The binder covers a surface formed by two helical stretches and their adjoining loops on a cytochrome c domain-containing protein from Alphaproteobacteria. The structures and the effects on binding all come from evaluating modelled interfaces, and none is measured.

The target sequence: MTRSIIAALLFAHAAPACDARAESADASKGSYAPGLADIMIMTQVRHAKLWLAGDVGNWDLADYEIDELKEGLEDVVKYFPKYKDVPVGQMIEGTIMTPIGEVEGAIKARDRARFVAAYNNLTAACNTCHQSANRPFIVIQRPTGSAFPNQSFAPKRP

The starting design, a 63-residue minibinder: DEDEIIDNPEAFEKFLKRLKNSPNMSDAEKKAALRQIYYFLKKGYDRDFIRSLFRALLKRIKK

Modelled complex:
Amino acid sequence: MTRSIIAALLFAHAAPACDARAESADASKGSYAPGLADIMIMTQVRHAKLWLAGDVGNWDLADYEIDELKEGLEDVVKYFPKYKDVPVGQMIEGTIMTPIGEVEGAIKARDRARFVAAYNNLTAACNTCHQSANRPFIVIQRPTGSAFPNQSFAPKRP
Amino acid sequence: DEDEIIDNPEAFEKFLKRLKNSPNMSDAEKKAALRQIYYFLKKGYDRDFIRSLFRALLKRIKK
């Protein structure tokens, strides 16, 4: 795996922090790797920032956020094929990847109305997956405001 | 009655009508659920998972 994460930033103390992505535990081990929950926390952040960017037409930032969200979910598909007998990797493939493509298409078209519809479909897909995985208490919704007081979501001026 | 939905085409069609007409799910939620159903039926997943999938969906419809 190619990692160039922060090697330059940790120049003085290059004790290798292992890739934070946990190697997916084989379901036959009977244990949950902590990395799945961490990926989902980051996915929640990216889902929120995706809305905050797309809502105001910051398409460069929206494109960045959907790419990061997609990459994190692809890591779940690759490294966590199962979680306690639930095929979470294939649930993501079957439930989430098409809505992600719809959001990507709306961003490429720079079409806010299409983005809003695609974002709603993505959010519903997140919750459908949680319910099918017996986690109905995890409900994702459109953010009602920014939890990131230190980030501007406004689009760049030409 | 997940086994009935799995084994009986008429029961499956009735289930799909209940899902599509459910007042307890938004149109986006119905779309995601239909996509999920067809994905897993096409893939040919083991019966225990398919049963649990239908059980979860039936709970959402009945709310």
């Amino acid at each position: 795996m190619t990692r160039s994460i922060i090697a330059a930033l940790l120049f003085a103390h290059a004790a290798p922090a292992c890739d934070a992505r946990a190697e997916s535990a084989d379901a036959s081990k009977g244990s949950y790797a902590p990395g799945l929950a961490d990926i989902m926390i980051m996915t929640q952040v990216r889902h929120a920032k995706l809305w905050l960017a797309g809502d105001v037409g910051n398409w460069d930032l929206a494109d960045y956020e959907i790419d990061e969200l997609k990459e994190g979910l692809e890591d779940v598909v690759k490294y966590f094929p199962k979680y306690k007998d639930v095929p979470v990797g294939q649930m993501i493939e079957g439930t989430i990847m098409t809505p992600i493509g719809e959001v990507e298409g709306a961003i490429k078209a720079r079409d806010r109305a299409r983005f809003v519809a695609a974002y709603n479909n993505l959010t519903a897909a997140c919750n459908t997956c949680h319910q099918s995985a017996n986690r109905p208490f995890i409900v994702i919704q459109r953010p009602t405001g920014s939890a990131f007081p230190n980030q501007s979501f406004a689009p760049k001026r030409p | 009655d997940e086994d009935e939905i799995i084994d009986n085409p008429e029961a499956f069609e009735k289930f799909l009508k209940r899902l599509k007409n459910s007042p307890n799910m938004s149109d986006a939620e119905k779309k995601a659920a239909l996509r999920q159903i067809y994905y897993f039926l096409k893939k040919g997943y083991d019966r225990d998972f398919i049963r649990s999938l239908f059980r979860a969906l039936l709970k959402r419809i009945k709310k």

Each trial makes substitutions in the incumbent, the best binder so far.

Ala56, on the binder's fourth helix, grazes target Gln131 and Ser132. If A56N goes in, is the modelled complex more or less stable?

About equally stable, by prediction. Asn56 hydrogen-bonds to the Gln131 backbone, which may only repay the cost of taking its amide out of water. The starting design stays.

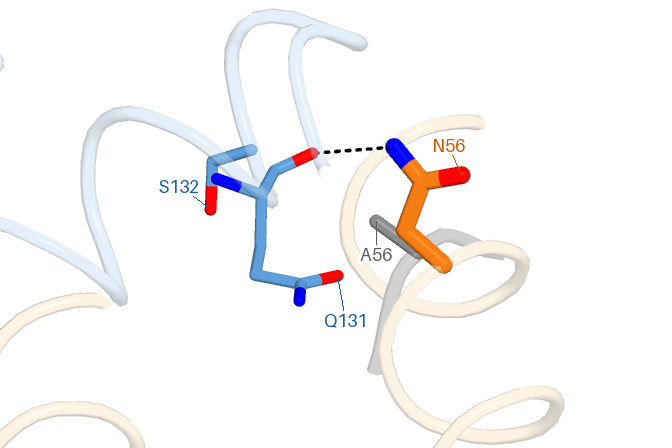
A56N beside target Gln131 and Ser132, with the old side chain gray, the new one orange and the target's residues blue. These views use one predicted model apiece and draw its polar contacts as dashes; the description keeps to bonds found in a majority of the models.

The binder's loop residue Tyr45 rests on target Pro87 and Gln90. On the fourth helix, Phe49 lies against target Pro87 and Met91, and Arg60 hydrogen-bonds to target Gln131. Should I expect Y45L, F49Y and R60Y to boost binding?

Yes, a boost is predicted, and this becomes the incumbent. Leu45 keeps Gln90, Tyr49 keeps Pro87, and Tyr60 packs on Gln131 and Pro136. Binder Glu29 and Arg35 also gain contacts. Rings often sit well against proline, but no single substitution can be credited.

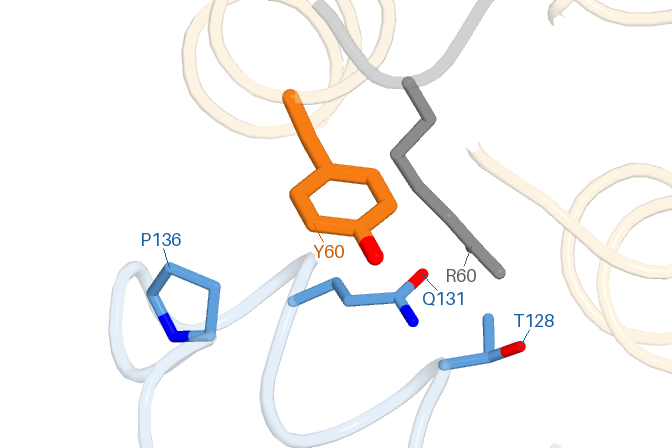
R60Y with target Thr128, Gln131 and Pro136.

On the binder's third helix, Ala28 skims target Asn120, Asn121 and Ala124, while Arg35 hydrogen-bonds to the backbone of target Thr95 and lies across Thr98 and Pro99. Is the A28K, R35A variant predicted to bind more weakly than the incumbent, or more strongly?

Much more weakly, the prediction says. No reliable pose emerges. Alanine cannot replace arginine's reach, though the lysine may also contribute.

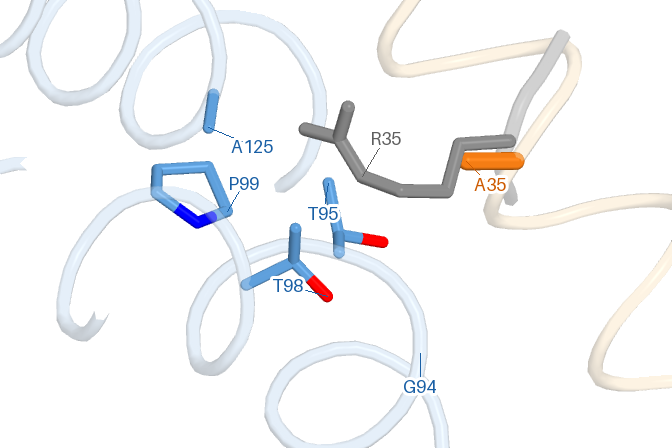
R35A with target Gly94, Thr95, Thr98, Pro99 and Ala125.

Binder Phe40 covers target Pro87 and Met91, and binder Lys43 just reaches target Gln90. True or false: F40W with K43R would outperform the incumbent?

False, it is predicted to underperform badly, with no dependable placement on the target. Tryptophan may be too bulky here, although the arginine's role cannot be separated.

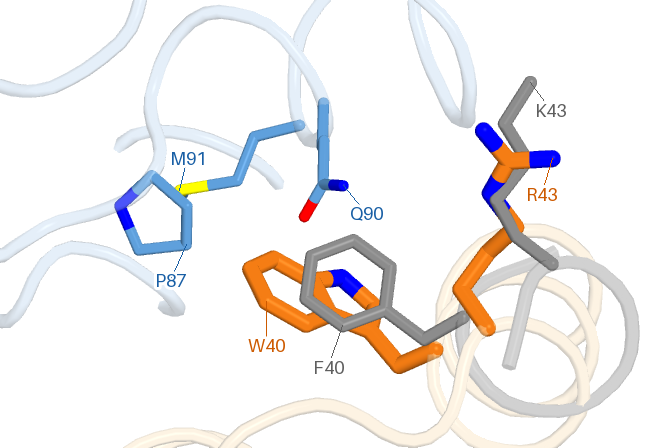
F40W and K43R with target Pro87, Gln90 and Met91.

Binder Tyr39 hydrogen-bonds to target Gln90 and Glu93 and packs on both and on Gly94. Binder Ala56 now rests on target Ser132, and Arg35 holds target Thr95, Thr98 and Pro99. So if I introduce R35Q, Y39F and A56L, does predicted binding go down?

Yes, it drops sharply in the prediction, and the pose becomes uncertain. Losing both the arginine's charged tip and the tyrosine's hydroxyl may remove too much polar anchoring.

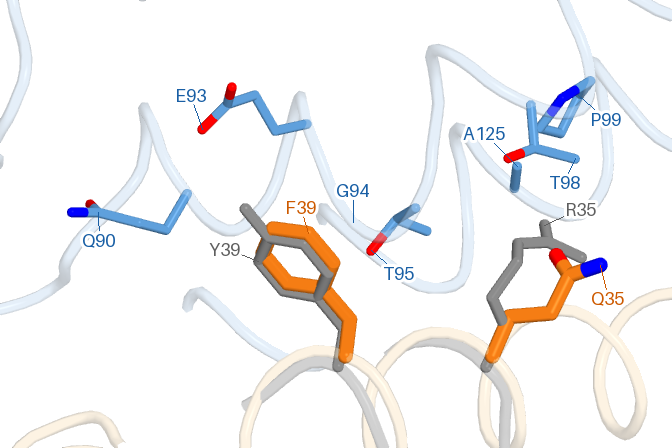
Y39F and R35Q with target Gln90, Glu93, Gly94, Thr95, Thr98 and Pro99.

Binder Ala28 sits lightly by target Asn120, Asn121 and Ala124, Leu53 brushes target Ser132, and Tyr60 lies on target Gln131 and Pro136. With A28W, L53Y and Y60L, is the computed complex more or less stable?

Far less stable, as modelled, with no convincing pose. The new rings could crowd the interface, or the ring at 60 could be missed.

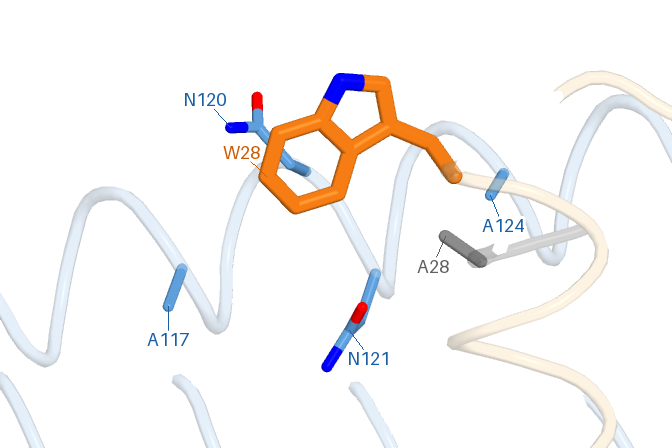
A28W with target Ala117, Asn120, Asn121 and Ala124.

Binder Gln36 hydrogen-bonds to target Thr95 and Ser132, bridging the helices, and Tyr39 bonds to target Gln90 and Glu93. Should I expect Q36N and Y39H to boost binding?

No, expect no change, and the incumbent stays. The shorter Asn36 only packs on Thr95. His39 covers Gln90, Glu93 and Gly94 and bonds to Gln90, including its backbone, while binder Leu53 settles against Ser132. Gains and losses may cancel.

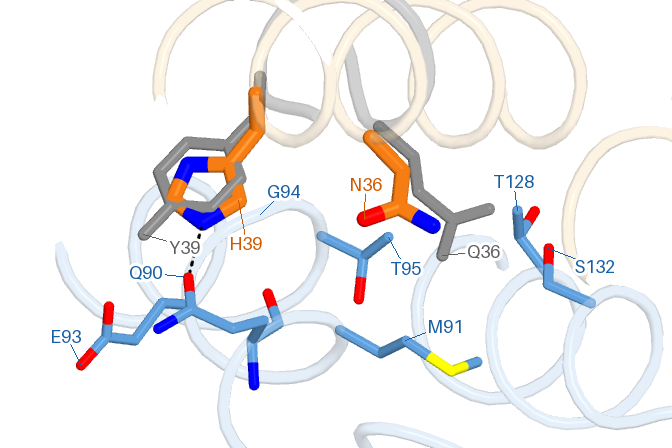
Y39H and Q36N with target Gln90, Glu93, Gly94, Thr95 and Ser132.

Binder Arg35 spans target Thr95, Thr98 and Pro99. With R35Q alone, is the variant expected to bind more weakly than the incumbent, or more strongly?

More weakly, as computed. Gln35 merely grazes target Gly94, suggesting that arginine's length and hydrogen-bonding tip matter. The decline is milder than when Y39F and A56L accompany it.

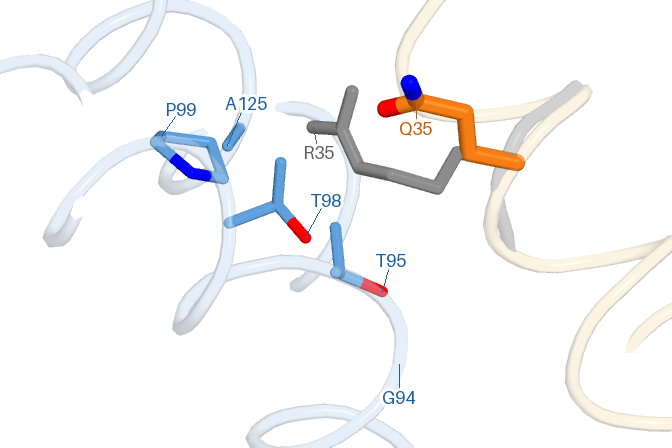
R35Q with target Gly94, Thr95, Thr98 and Pro99.

Binder Ala33, on the third helix, is in faint contact with target Thr128, and Leu45 leans on target Gln90. True or false: A33L with L45R would outperform the incumbent?

False, it is expected to fall far short. Leu33 packs on Thr128, but Arg45 finds no lasting partner. The larger leucine might shift the helix, though the contacts do not explain so large a loss.

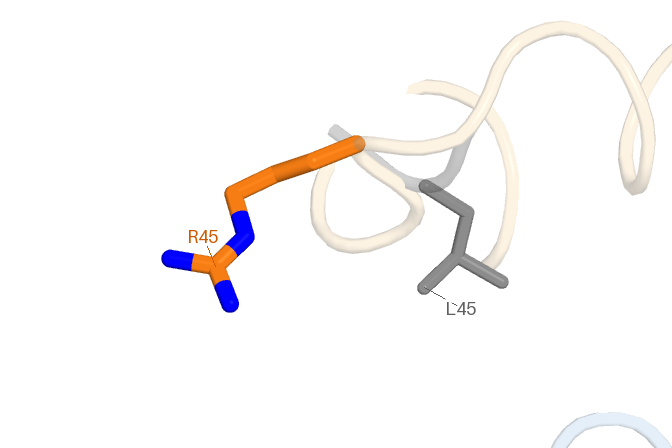
L45R, with the earlier binder laid onto the new pose.

On the binder's fourth helix, Leu53 brushes target Ser132 and Lys59 hydrogen-bonds to target Asn134. So if I introduce L53Y and K59F, does modelled binding go down?

Yes, the computed drop is large. Tyr53 packs on Ser132 and binder Gln36 on Thr95, but Phe59 makes no stable contact and binder Phe40 leaves Pro87. The lost hydrogen bond, or a tyrosine nudging the binder aside, could be responsible.

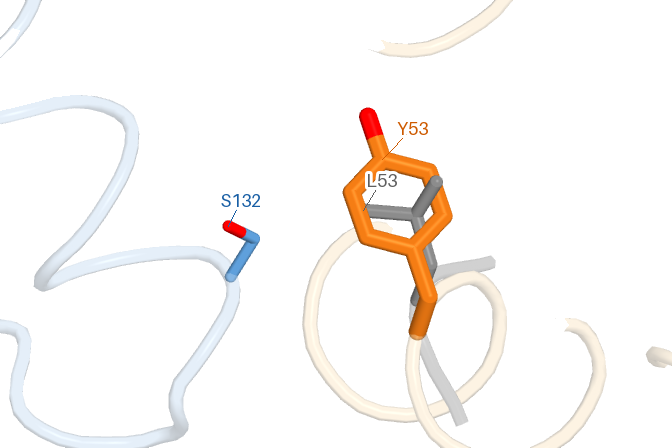
L53Y with target Ser132.

Glu29, on the binder's third helix, packs on target Ala124 and makes a backbone hydrogen bond with target Thr128. If E29Q goes in, is the modelled complex more or less stable?

Much less stable, by prediction, with no trustworthy pose. Glutamine has nearly the same shape, so the negative charge seems important, although no salt bridge to the target explains why.

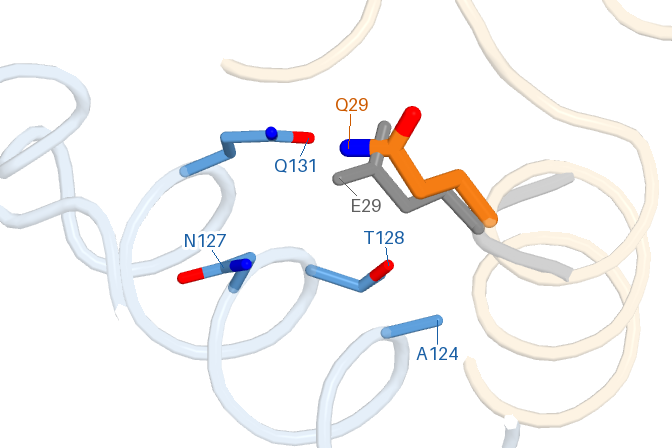
E29Q with target Ala124, Asn127, Thr128 and Gln131.

Binder Phe40 lies on target Pro87 and Met91. Should I expect F40H to boost binding?

No, expect a steep decline. The model cannot place the binder with confidence. Histidine is smaller and more polar, probably a poor match for these nonpolar partners.

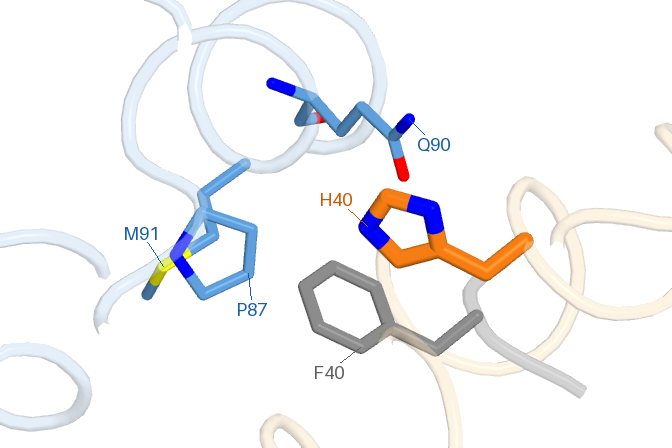
F40H with target Pro87, Gln90 and Met91.

Binder Tyr39 bonds to target Gln90 and Glu93, Leu45 touches target Gln90, and Tyr49 touches target Pro87. Is the Y39W, L45V, Y49I variant predicted to bind more weakly than the incumbent, or more strongly?

Probably neither, as the predictions are roughly equal, so the incumbent stays. Trp39 covers Gln90, Glu93 and Gly94 without hydrogen bonds, Val45 hardly reaches Gln90, and Ile49 keeps Pro87. A flat ring over the glycine may matter more than the bonds it makes.

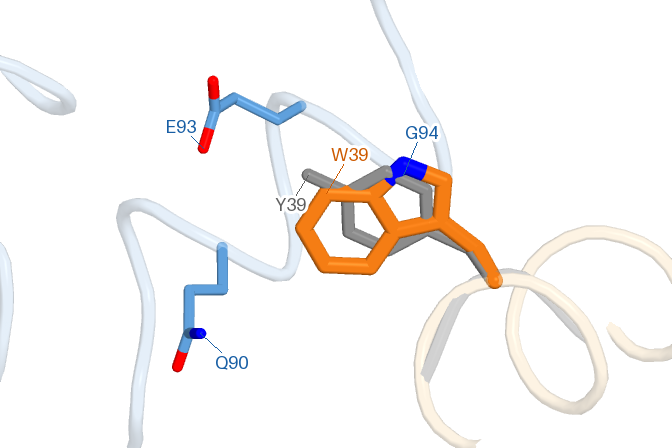
Y39W with target Gln90, Glu93 and Gly94.

Binder Tyr39 covers target Gln90, Glu93 and Gly94, Leu53 grazes target Ser132, and Lys59 bonds to target Asn134. True or false: Y39G, L53A and K59M together would outperform the incumbent?

False, the variant is predicted to do much worse and has no settled pose. Glycine removes the ring and tends to loosen helices, a plausible cause, though the other substitutions also strip away bulk or polarity.

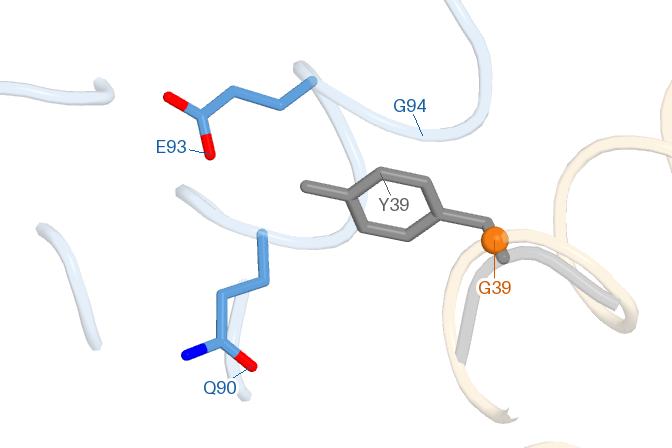
Y39G with target Gln90, Glu93 and Gly94.

Binder Glu29 meets target Ala124 and Thr128, Tyr39 meets target Gln90, Glu93 and Gly94, and Tyr49 meets target Pro87. So if I introduce E29R, Y39W and Y49I, does computed binding go down?

Yes, it is predicted to plunge, with no reliable pose. Y39W and Y49I are tolerated alongside L45V, so suspicion falls on the charge reversal at 29, in keeping with E29Q.

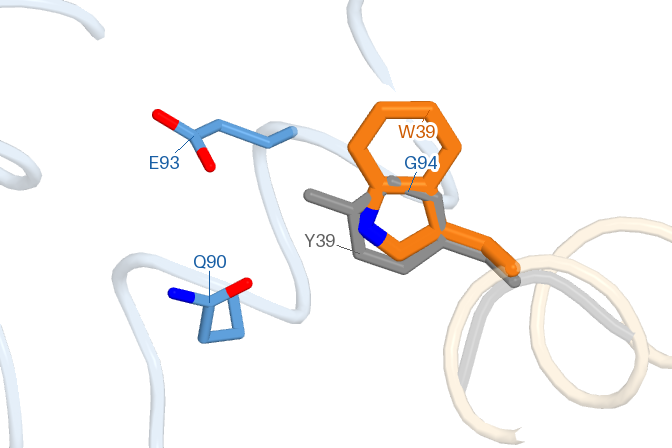
Y39W with target Gln90, Glu93 and Gly94, the variant laid onto the earlier design's pose.

Binder Tyr49 packs on target Pro87. If Y49D goes in, is the modelled complex more or less stable?

Far more stable, as computed, and this becomes the incumbent. Asp49 keeps Pro87 and forms a salt bridge with target Lys82, a pairing unavailable to phenylalanine, tyrosine or isoleucine and the likely source of the gain. Binder Gln36 now packs on Thr95 and Leu53 on Met91, while Tyr39 gives up its bond to Glu93.

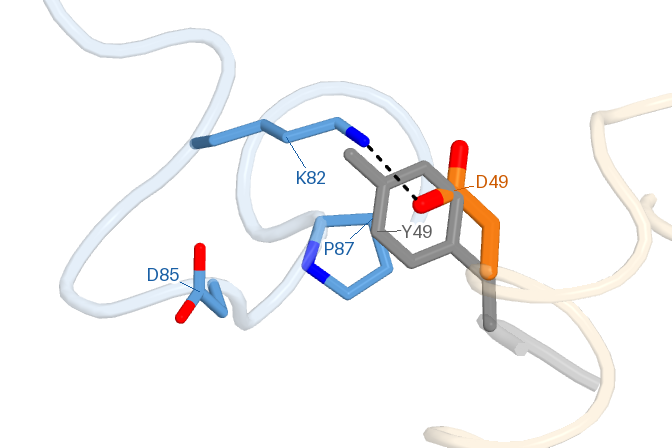
Y49D with target Lys82, Asp85 and Pro87.

Binder Gln36 rests on target Thr95 and hydrogen-bonds to it and to Ser132. Should I expect Q36R to boost binding?

No, expect a large decline, with no credible pose. This spot between the target's helices accepts asparagine alongside Y39H, but probably cannot house a long, charged side chain.

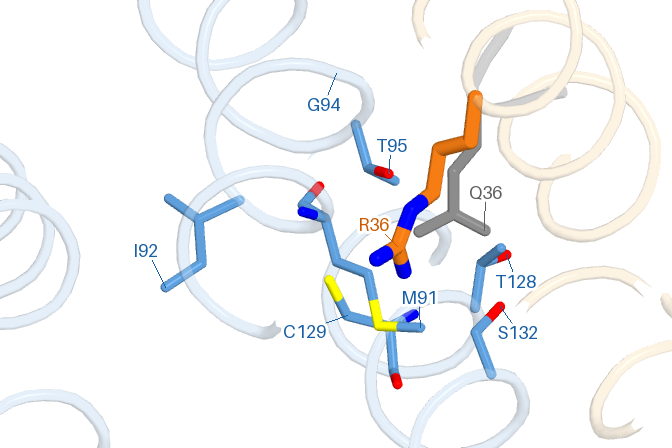
Q36R with target Met91, Thr95, Thr128 and Ser132, the variant laid onto the earlier design's pose.

On the binder's fourth helix, Leu53 packs on target Met91 and Leu57 only skims target Ser132. Is the L53I, L57F variant expected to bind more weakly than the incumbent, or more strongly?

More strongly, by prediction, and it becomes the incumbent. Ile53 touches both Met91 and Ser132, Phe57 lies on Thr128 and Ser132, and binder Ala56 reaches Asn134. Together they appear to fill slack space.

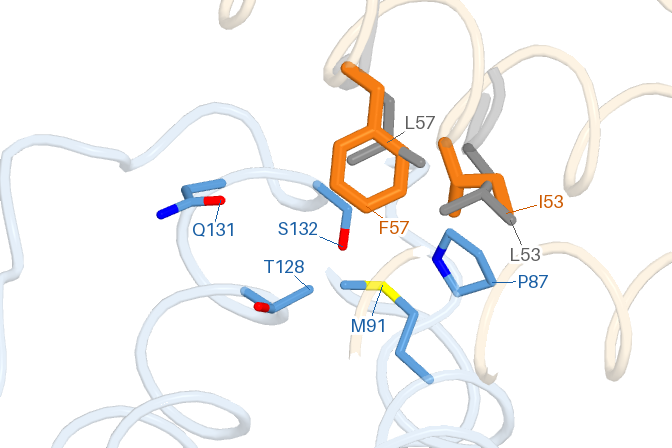
L53I and L57F with target Met91, Thr128 and Ser132.

That variant is the best overall, with a confidently modelled interface and far better predicted binding than the start. It carries Y45L, F49D, L53I, L57F and R60Y.

Its sequence: DEDEIIDNPEAFEKFLKRLKNSPNMSDAEKKAALRQIYYFLKKGLDRDDIRSIFRAFLKYIKK

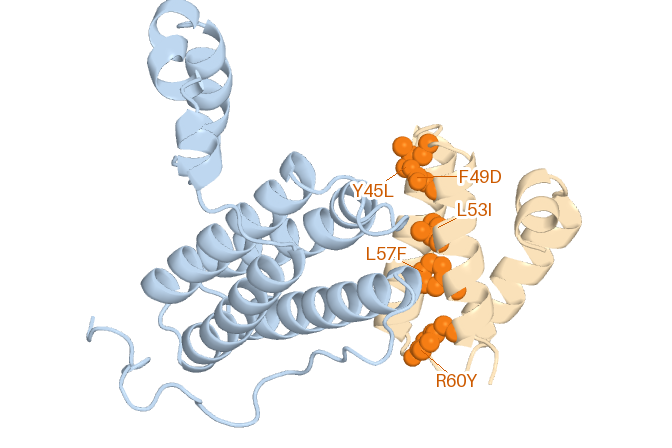
The final complex, target pale blue and binder pale orange, with side chains that differ from the start as orange spheres.

What does this target want from a binder?

On the binder's third helix, the predictions favor glutamate at 29 near target Ala124 and Thr128, arginine at 35 across Thr95, Thr98 and Pro99, and a neutral amide at 36 between Thr95 and Ser132. Position 39 suits a ring over target Gly94, and 40 suits phenylalanine against Pro87 and Met91.

On the fourth helix, they favor aspartate at 49 to pair with target Lys82, and isoleucine at 53 with phenylalanine at 57 to pack around Ser132. Tyrosine at 60 against target Pro136 and leucine at loop position 45 against Gln90 are supported only as part of a group.

They argue against removing the charge at 29, shortening 35, or placing arginine at 36 or histidine at 40. Larger residues at 28 and 33, tyrosine at 53 and loss of lysine at 59 also merit caution, though each appears only alongside other substitutions.